User: The target is UPF0102 protein J4F98_04005, from Acidobacteriota.

Target sequence: MSGAEAEQAAADLLRKSGHRIVGRNVDTVGGELDLITMDGDTLCFVEVKARFDPRFGGAAAAVDRRKRSRLVRAAEAYLSDPDRTPLRLGPCRFDVVAATWQPELGEWRFTHYPDAFTVDDTGRRSWL

Starting binder sequence: MLKKIGEEVKEAIKKGEPNYKGPPEEREAAVVAIDNYIKFVETQKDKKALEERLKLLERLKKLGKPPAGAELIDALIEAIKEKLKK

The two are predicted to dock like this:
Amino acid sequence: MSGAEAEQAAADLLRKSGHRIVGRNVDTVGGELDLITMDGDTLCFVEVKARFDPRFGGAAAAVDRRKRSRLVRAAEAYLSDPDRTPLRLGPCRFDVVAATWQPELGEWRFTHYPDAFTVDDTGRRSWL
Amino acid sequence: MLKKIGEEVKEAIKKGEPNYKGPPEEREAAVVAIDNYIKFVETQKDKKALEERLKLLERLKKLGKPPAGAELIDALIEAIKEKLKK
Repeated sequence: MSGAEAEQAAADLLRKSGHRIVGRNVDTVGGELDLITMDGDTLCFVEVKARFDPRFGGAAAAVDRRKRSRLVRAAEAYLSDPDRTPLRLGPCRFDVVAATWQPELGEWRFTHYPDAFTVDDTGRRSWL
Repeated sequence: MLKKIGEEVKEAIKKGEPNYKGPPEEREAAVVAIDNYIKFVETQKDKKALEERLKLLERLKKLGKPPAGAELIDALIEAIKEKLKK
């Protein structure tokens, strides 16, 4: 399954869960963001983890520390655009959607992990 | 006053006016964010929740880059301060 197929499936999953899709494959000076959604009043930066293999760690290991820092940087860059000021009014969070192959069913299973990590304690300049 | 400013900003965003360019999906999300925030200010009674949001708004204003919608941020700050006076 390609990364593009995984991202489409993640978008579909989140849309069915009540998320509004805000952006897909958004490039910023701080890096690329896979999905940006709204879950109620919360802006979600969603990392899609294709071909997740639980044998090498649980879902908690889906996004390592270096990737977390890159995602925070990209999110800051995304929100730095003056045209996006209203999106900065509410809370935001970082989510993961992980794709795991299910051999018994012959299909991919997508699992949504809301609030998978936070910005706090990164030592970065203030988040917004 | 807050509702009126909110409606004006939302309408500008929907029209894609110069300071609110972006894909339709982002503009729709921005309108939703404004609606949610105004509703929060109008209905929230928890002083701690109001104080936390006020701190966020004041930090946002202090970053020194008041974009399109700066009047909305000011109006939100004032509305929260009025609720906290009670």

Model: All structures and effects on binding here come from a model's predictions, not from measurement.

User: What does V32M/Y37Q do to the starting binder?

Model: It brings a predicted gain and becomes the baseline. On binder helix 2, V32 only grazes target R20, while the longer methionine packs against it. Q37 keeps the tyrosine's contact with target L89 but loses G90. Elsewhere, binder I13 and Y20 reach target P86, and binder L56 reaches L89. The two mutations' contributions can't be separated.

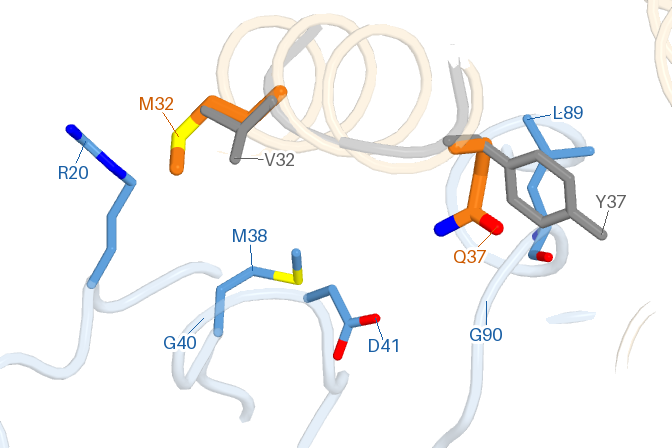
Y37Q and V32M near target R20, M38, L89 and G90, with old side chains gray, new ones orange and target residues blue. Each close-up shows one of several predicted models, with close polar atoms joined by dashes; the discussion ignores those that don't recur across predictions.

User: How about E28Y/A29L/A30L, on the same helix?

Model: A large loss is predicted, and the model cannot place the binder reliably. In the baseline, E28 forms a salt bridge with target R20, and the alanines sit against target V22 and P86. Leucines may crowd that close fit, though any of the three mutations could be responsible.

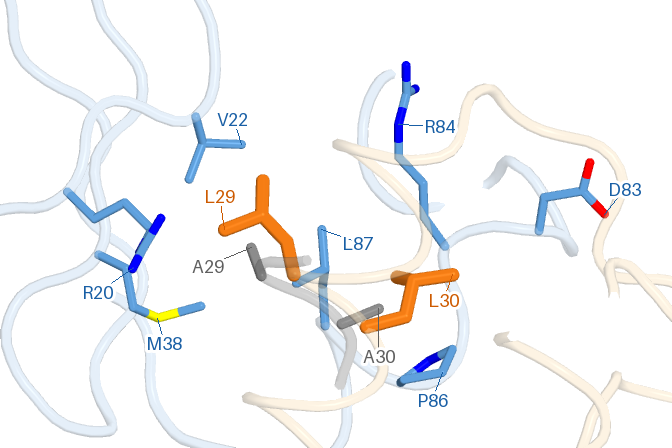
A30L and A29L, with target R20, V22, P86 and L87.

User: What happens with K21A/K65F, in the binder's loops?

Model: This pair is expected to hurt. Position 21 loses a marginal contact with target D83. F65 packs on target T85, where the lysine had no stable partner, but binder L56 leaves target L89. These small changes don't clearly explain the result.

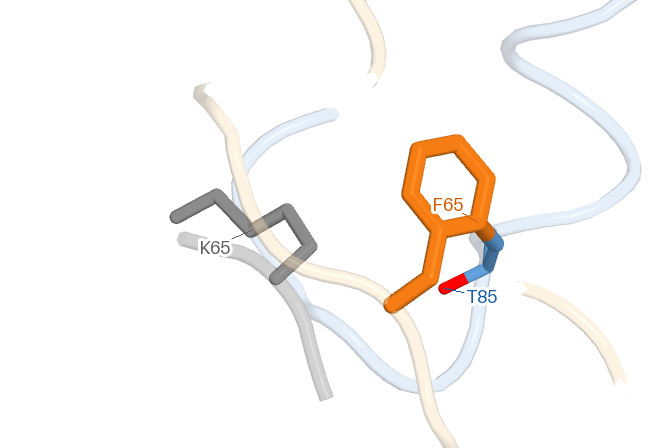
K65F beside target T85, with the old binder overlaid on the new pose.

User: And E25W/E26I/E28K?

Model: That gives a predicted loss, with a different pose. W25 covers target R20, V22, M38 and L87, which is far more than the glutamate touched. However, I26 cannot keep E26's hydrogen bond to target Y78 or its salt bridge with R84, and K28 loses the bridge to R20. The added hydrophobic packing apparently doesn't make up for removing these acids from an arginine-rich surface.

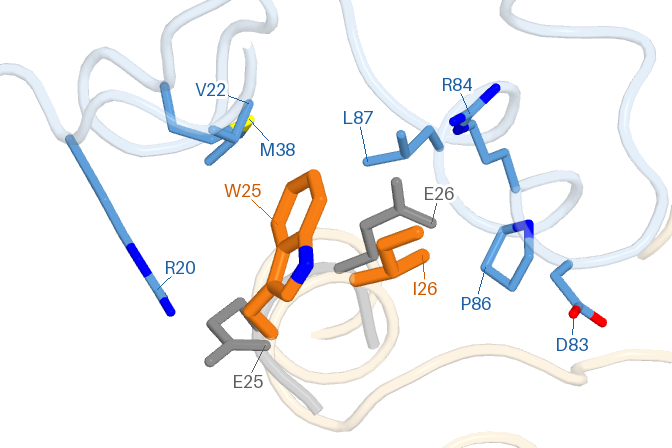
E26I and E25W near target R20, V22, M38 and R84, with the old binder overlaid on the new pose.

User: What does A30K/M32F do?

Model: It is expected to help, and it becomes the baseline. A30 touched only target P86, whereas lysine lies along R84, P86 and L87 and hydrogen-bonds to the backbone of D83. F32 keeps target R20 and adds M38, a good hydrophobic partner for an aromatic ring. Binder E25 also gains a salt bridge with target R24, while E28 loses its own with R20.

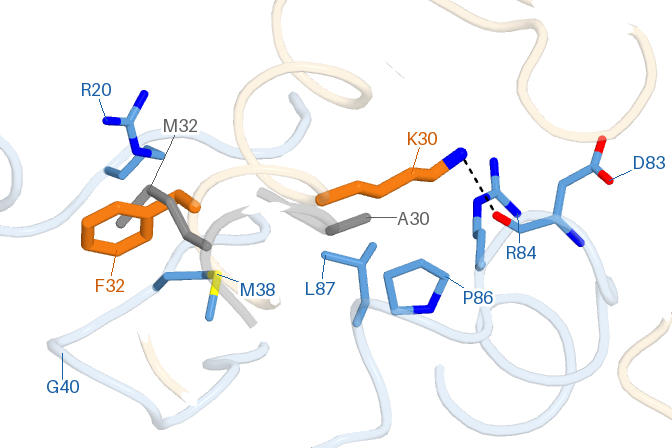
A30K and M32F, with target R20, M38, D83, R84 and P86.

User: How does E26Q/L63M fare?

Model: The predicted loss is large, leaving no dependable pose. Glutamine resembles E26 in shape but lacks the charge for its salt bridge with target R84. That is a plausible cause, although L63, on binder helix 3 against target L128, changes too.

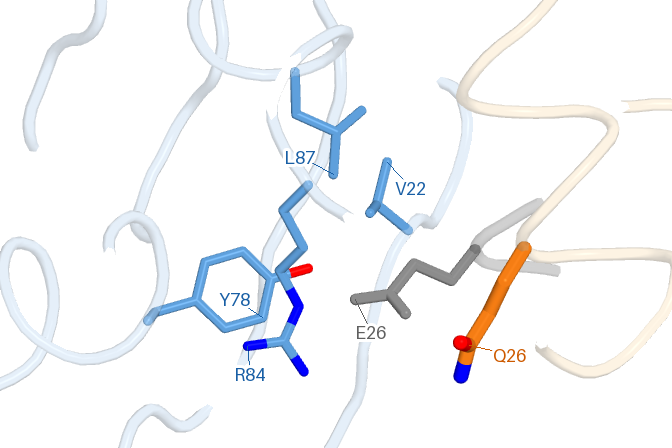
E26Q, with target V22, Y78, R84 and L87.

User: What about F32Q/R53S/R59M?

Model: It is expected to hurt badly, and the model again finds no convincing placement. The design removes the ring that packs on target R20 and M38, along with the salt bridge from R53, on binder helix 3, to target D41. R59 only brushed target W127, so it seems the least likely cause.

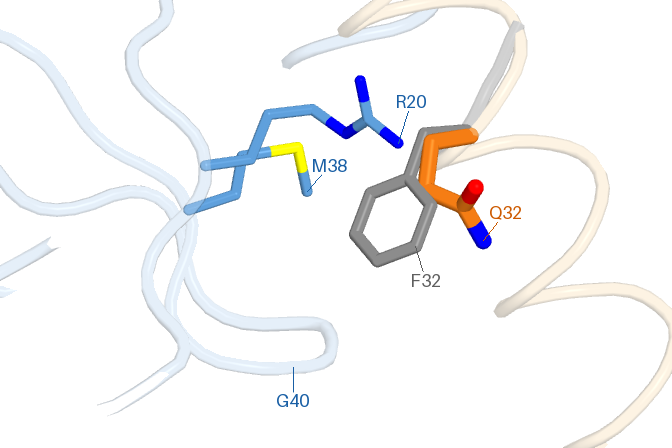
F32Q near target R20, M38 and G40, with the variant overlaid on the earlier pose.

User: What does N36E do alone?

Model: It yields a predicted gain and is carried into the baseline. On helix 2, N36 hydrogen-bonded to the backbone of target G40 and packed on D41. Glutamate packs on both but loses the hydrogen bond. These contacts don't explain the gain, particularly with an acid now beside another acid.

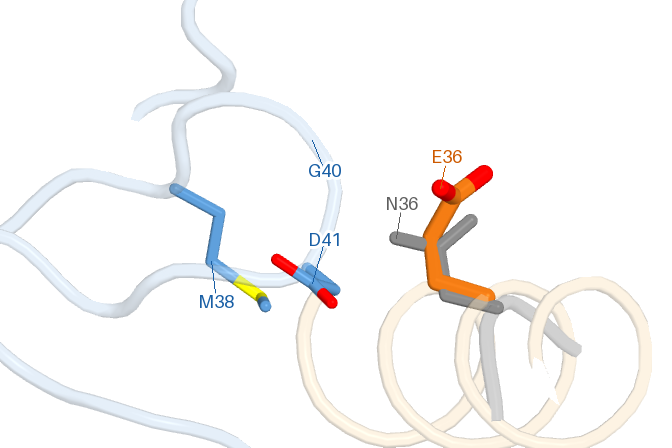
N36E, with target M38, G40 and D41.

User: And Q37Y/K65R/I73R?

Model: The model predicts a gain, making this the baseline. Q37 packed only on target L89. In a shifted pose, the restored tyrosine contacts M38, D41, R88, L89 and G90 and hydrogen-bonds to the backbone of L87 and L89. R65 bonds to the backbone of target W127, and R73, on helix 4, trades target T85 for L89.

Binder E25 now pairs with target R15, while E26 leaves target Y78 and R84 for V22 and G23. Tyrosine was also in the starting design, so its richer contacts probably depend on the surrounding mutations.

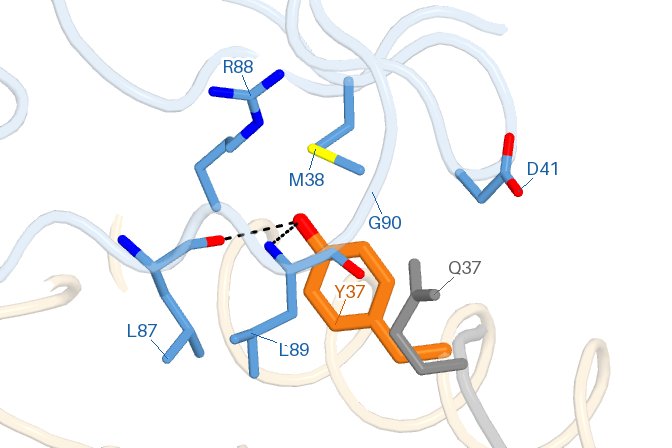
Q37Y, with target M38, D41, L87, R88, L89 and G90.

User: What is the effect of L76V?

Model: The prediction is essentially unchanged, so the baseline keeps leucine. L76, on helix 4, packs on target L89, which the shorter valine hardly reaches. Other binder residues also surround L89, which may be why the trim is tolerated.

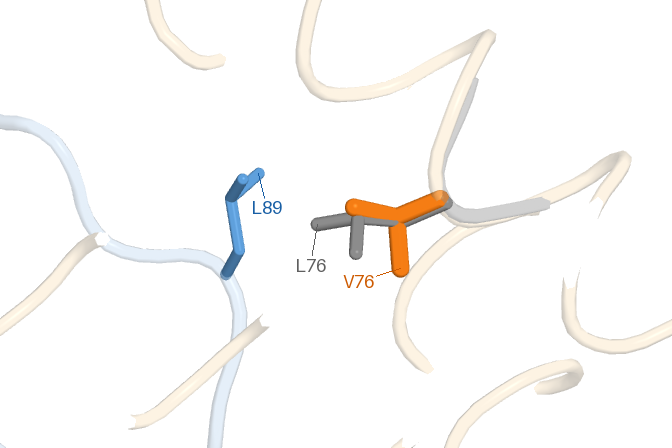
L76V beside target L89.

User: How does K30A/Y37N/L56R compare?

Model: It comes out as a predicted loss, with a shifted pose. A30 touches target P86 but cannot make the lysine's hydrogen bonds to R84 and T85. N37 retains only target L89. On helix 3, R56 keeps the leucine's contact with target G90, adds P91 and bonds to the backbone of R88 and G90, but this apparently doesn't compensate.

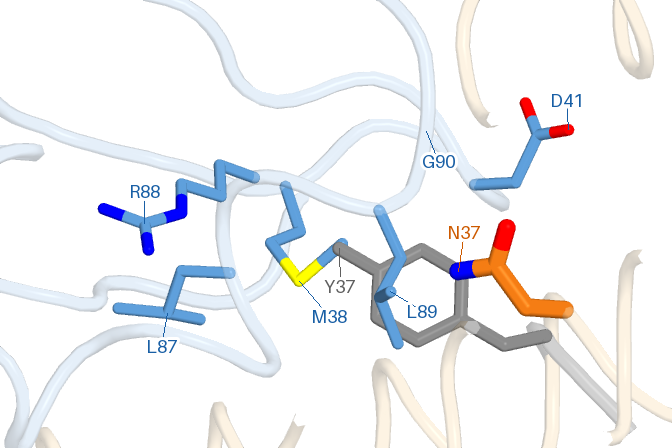
Y37N, with target M38, D41, L87, R88, L89 and G90.

User: What about E25F/F32M/A68S?

Model: Expect it to hurt a great deal. The pose shifts, and F25 loses the salt bridge with target R15 while only skimming I21. M32 keeps target R20 but gives up M38 and G40. Loop position 68 makes marginal contact either way, so the helix 2 mutations are the likelier causes.

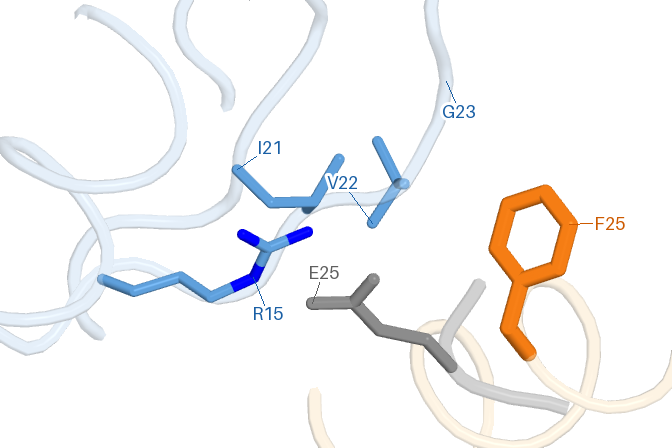
E25F, with target R15, I21, V22 and G23.

User: And R53H/R73K?

Model: This is a large predicted loss, with no trustworthy pose. R53 bridges to target D41 and packs on G90, and histidine, shorter and mostly neutral, is a poor substitute for that. Lysine keeps R73's charge but may fit differently against target L89. Neither mutation is tested alone.

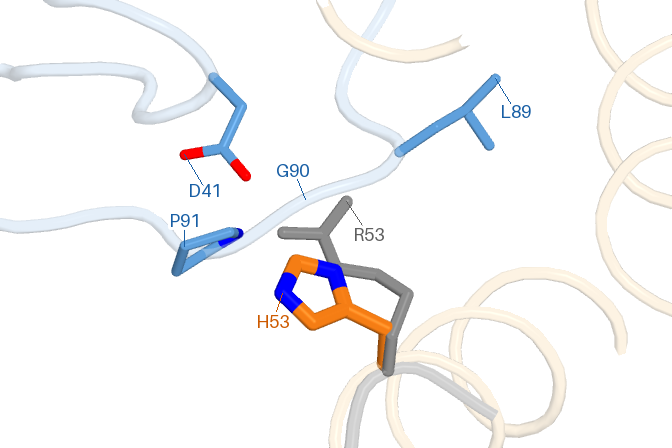
R53H near target D41, G90 and P91, with the variant overlaid on the earlier pose.

User: What does E25R do by itself?

Model: A large loss is predicted. E25 paired with target R15 and packed on I21, whereas arginine finds no lasting contact, probably because R15 repels it. The pose shifts, with binder E26 leaving target V22 and G23, and binder A29 leaving R20.

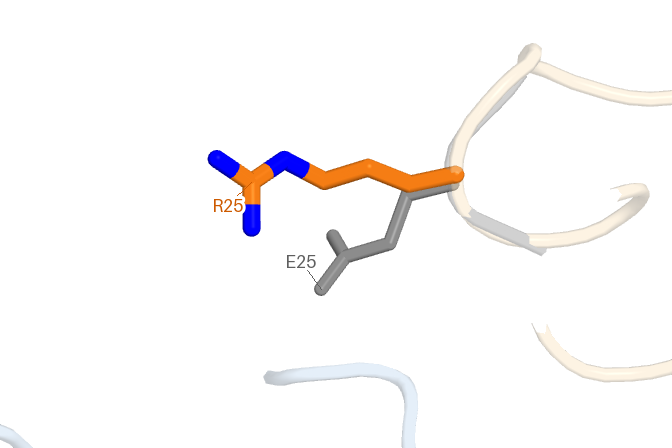
E25R, with the old binder overlaid on the new pose and no target residue close enough to draw.

User: How about E26Y/Y37I?

Model: The pair is expected to hurt considerably. Y26 keeps target V22 and G23 and adds I21. I37 still packs on target D41, L89 and G90, but loses M38, R88 and the tyrosine's backbone hydrogen bonds. Binder K30 also loses its bonds to the backbone of target R84 and T85. The missing polar contacts may outweigh the new packing.

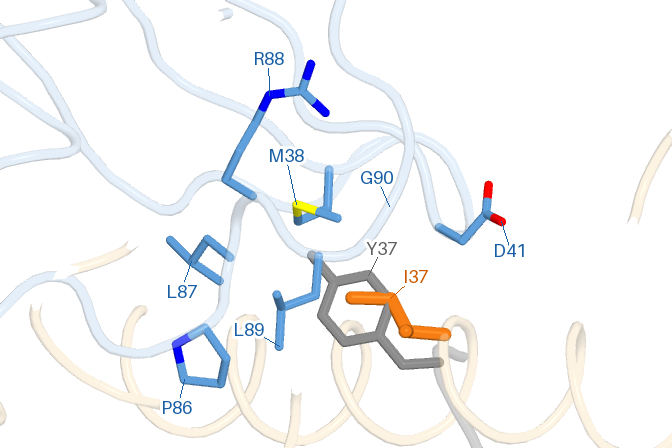
Y37I, with target M38, D41, L87, R88, L89 and G90.

User: What happens with Y20L/A33L/L63Q?

Model: The result is a predicted loss. Binder loop residue 20 moves from target T85 to P86 and makes a backbone hydrogen bond with D83. L33 adds target D41 and L87 to the alanine's contact with M38, and Q63 stays on target W127. The pose shifts, breaking binder E25's bridge to target R15, though it pairs with R24 instead. Extra bulk at 33 might displace helix 2, but this design doesn't isolate it.

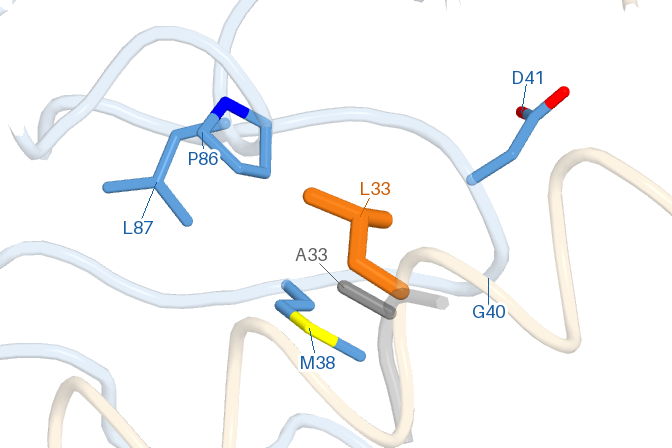
A33L, with target M38, G40, D41, P86 and L87.

User: And E25I?

Model: It is expected to hurt. Isoleucine cannot bridge to target R15 and only brushes I21 and V22. Binder E26 leaves target V22 and G23 and pairs with R84. Together with E25R, this suggests that the negative charge at 25 helps position helix 2.

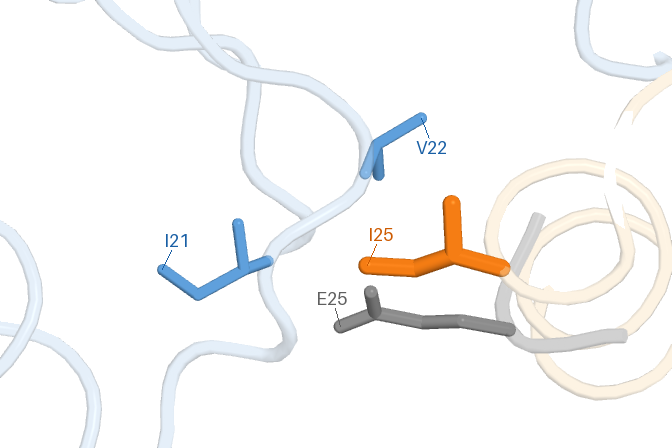
E25I near target I21 and V22, with the old binder overlaid on the new pose.

User: Which design is best overall?

Model: The baseline reached with Q37Y/K65R/I73R is best. It differs from the start by A30K/V32F/N36E/K65R/I73R, with a large predicted gain and a confidently modelled interface.

Its sequence: MLKKIGEEVKEAIKKGEPNYKGPPEEREAKVFAIDEYIKFVETQKDKKALEERLKLLERLKKLGRPPAGAELRDALIEAIKEKLKK

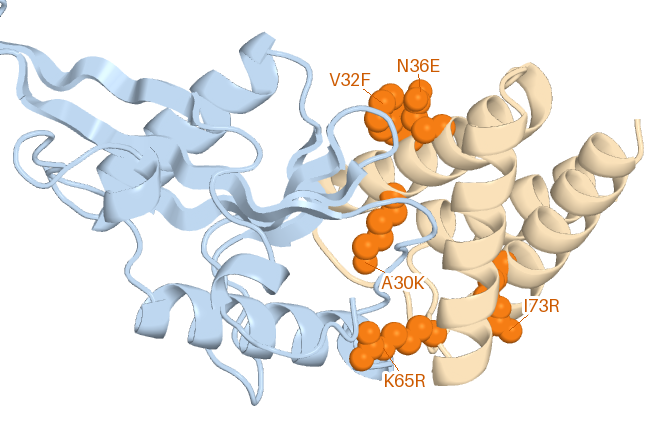
The final complex, with the target pale blue, the binder pale orange and side chains that differ from the start as orange spheres.

User: What does this target want from a binder?

Model: The predictions favor a helix 2 that combines charge pairing with aromatic packing. Single mutations support glutamate at binder position 25, facing target R15, and at 36, beside G40 and D41. Combined mutations suggest lysine at 30 for hydrogen bonds to target R84 and T85, phenylalanine at 32 against R20 and M38, and tyrosine at 37 along L87 to G90.

Beyond that helix, they favor arginine at 53 for target D41, with arginines at 65 and 73 reaching W127 and L89. Binder L57, L60, L72 and L76 give target L89 a hydrophobic seat, and valine is tolerated at 76.

They argue against a positive or hydrophobic residue at 25. Less certainly, since other mutations came along, they disfavor replacing E26 or R53 and enlarging A29 or A33. Extra packing is not expected to help reliably when it costs salt bridges or backbone hydrogen bonds.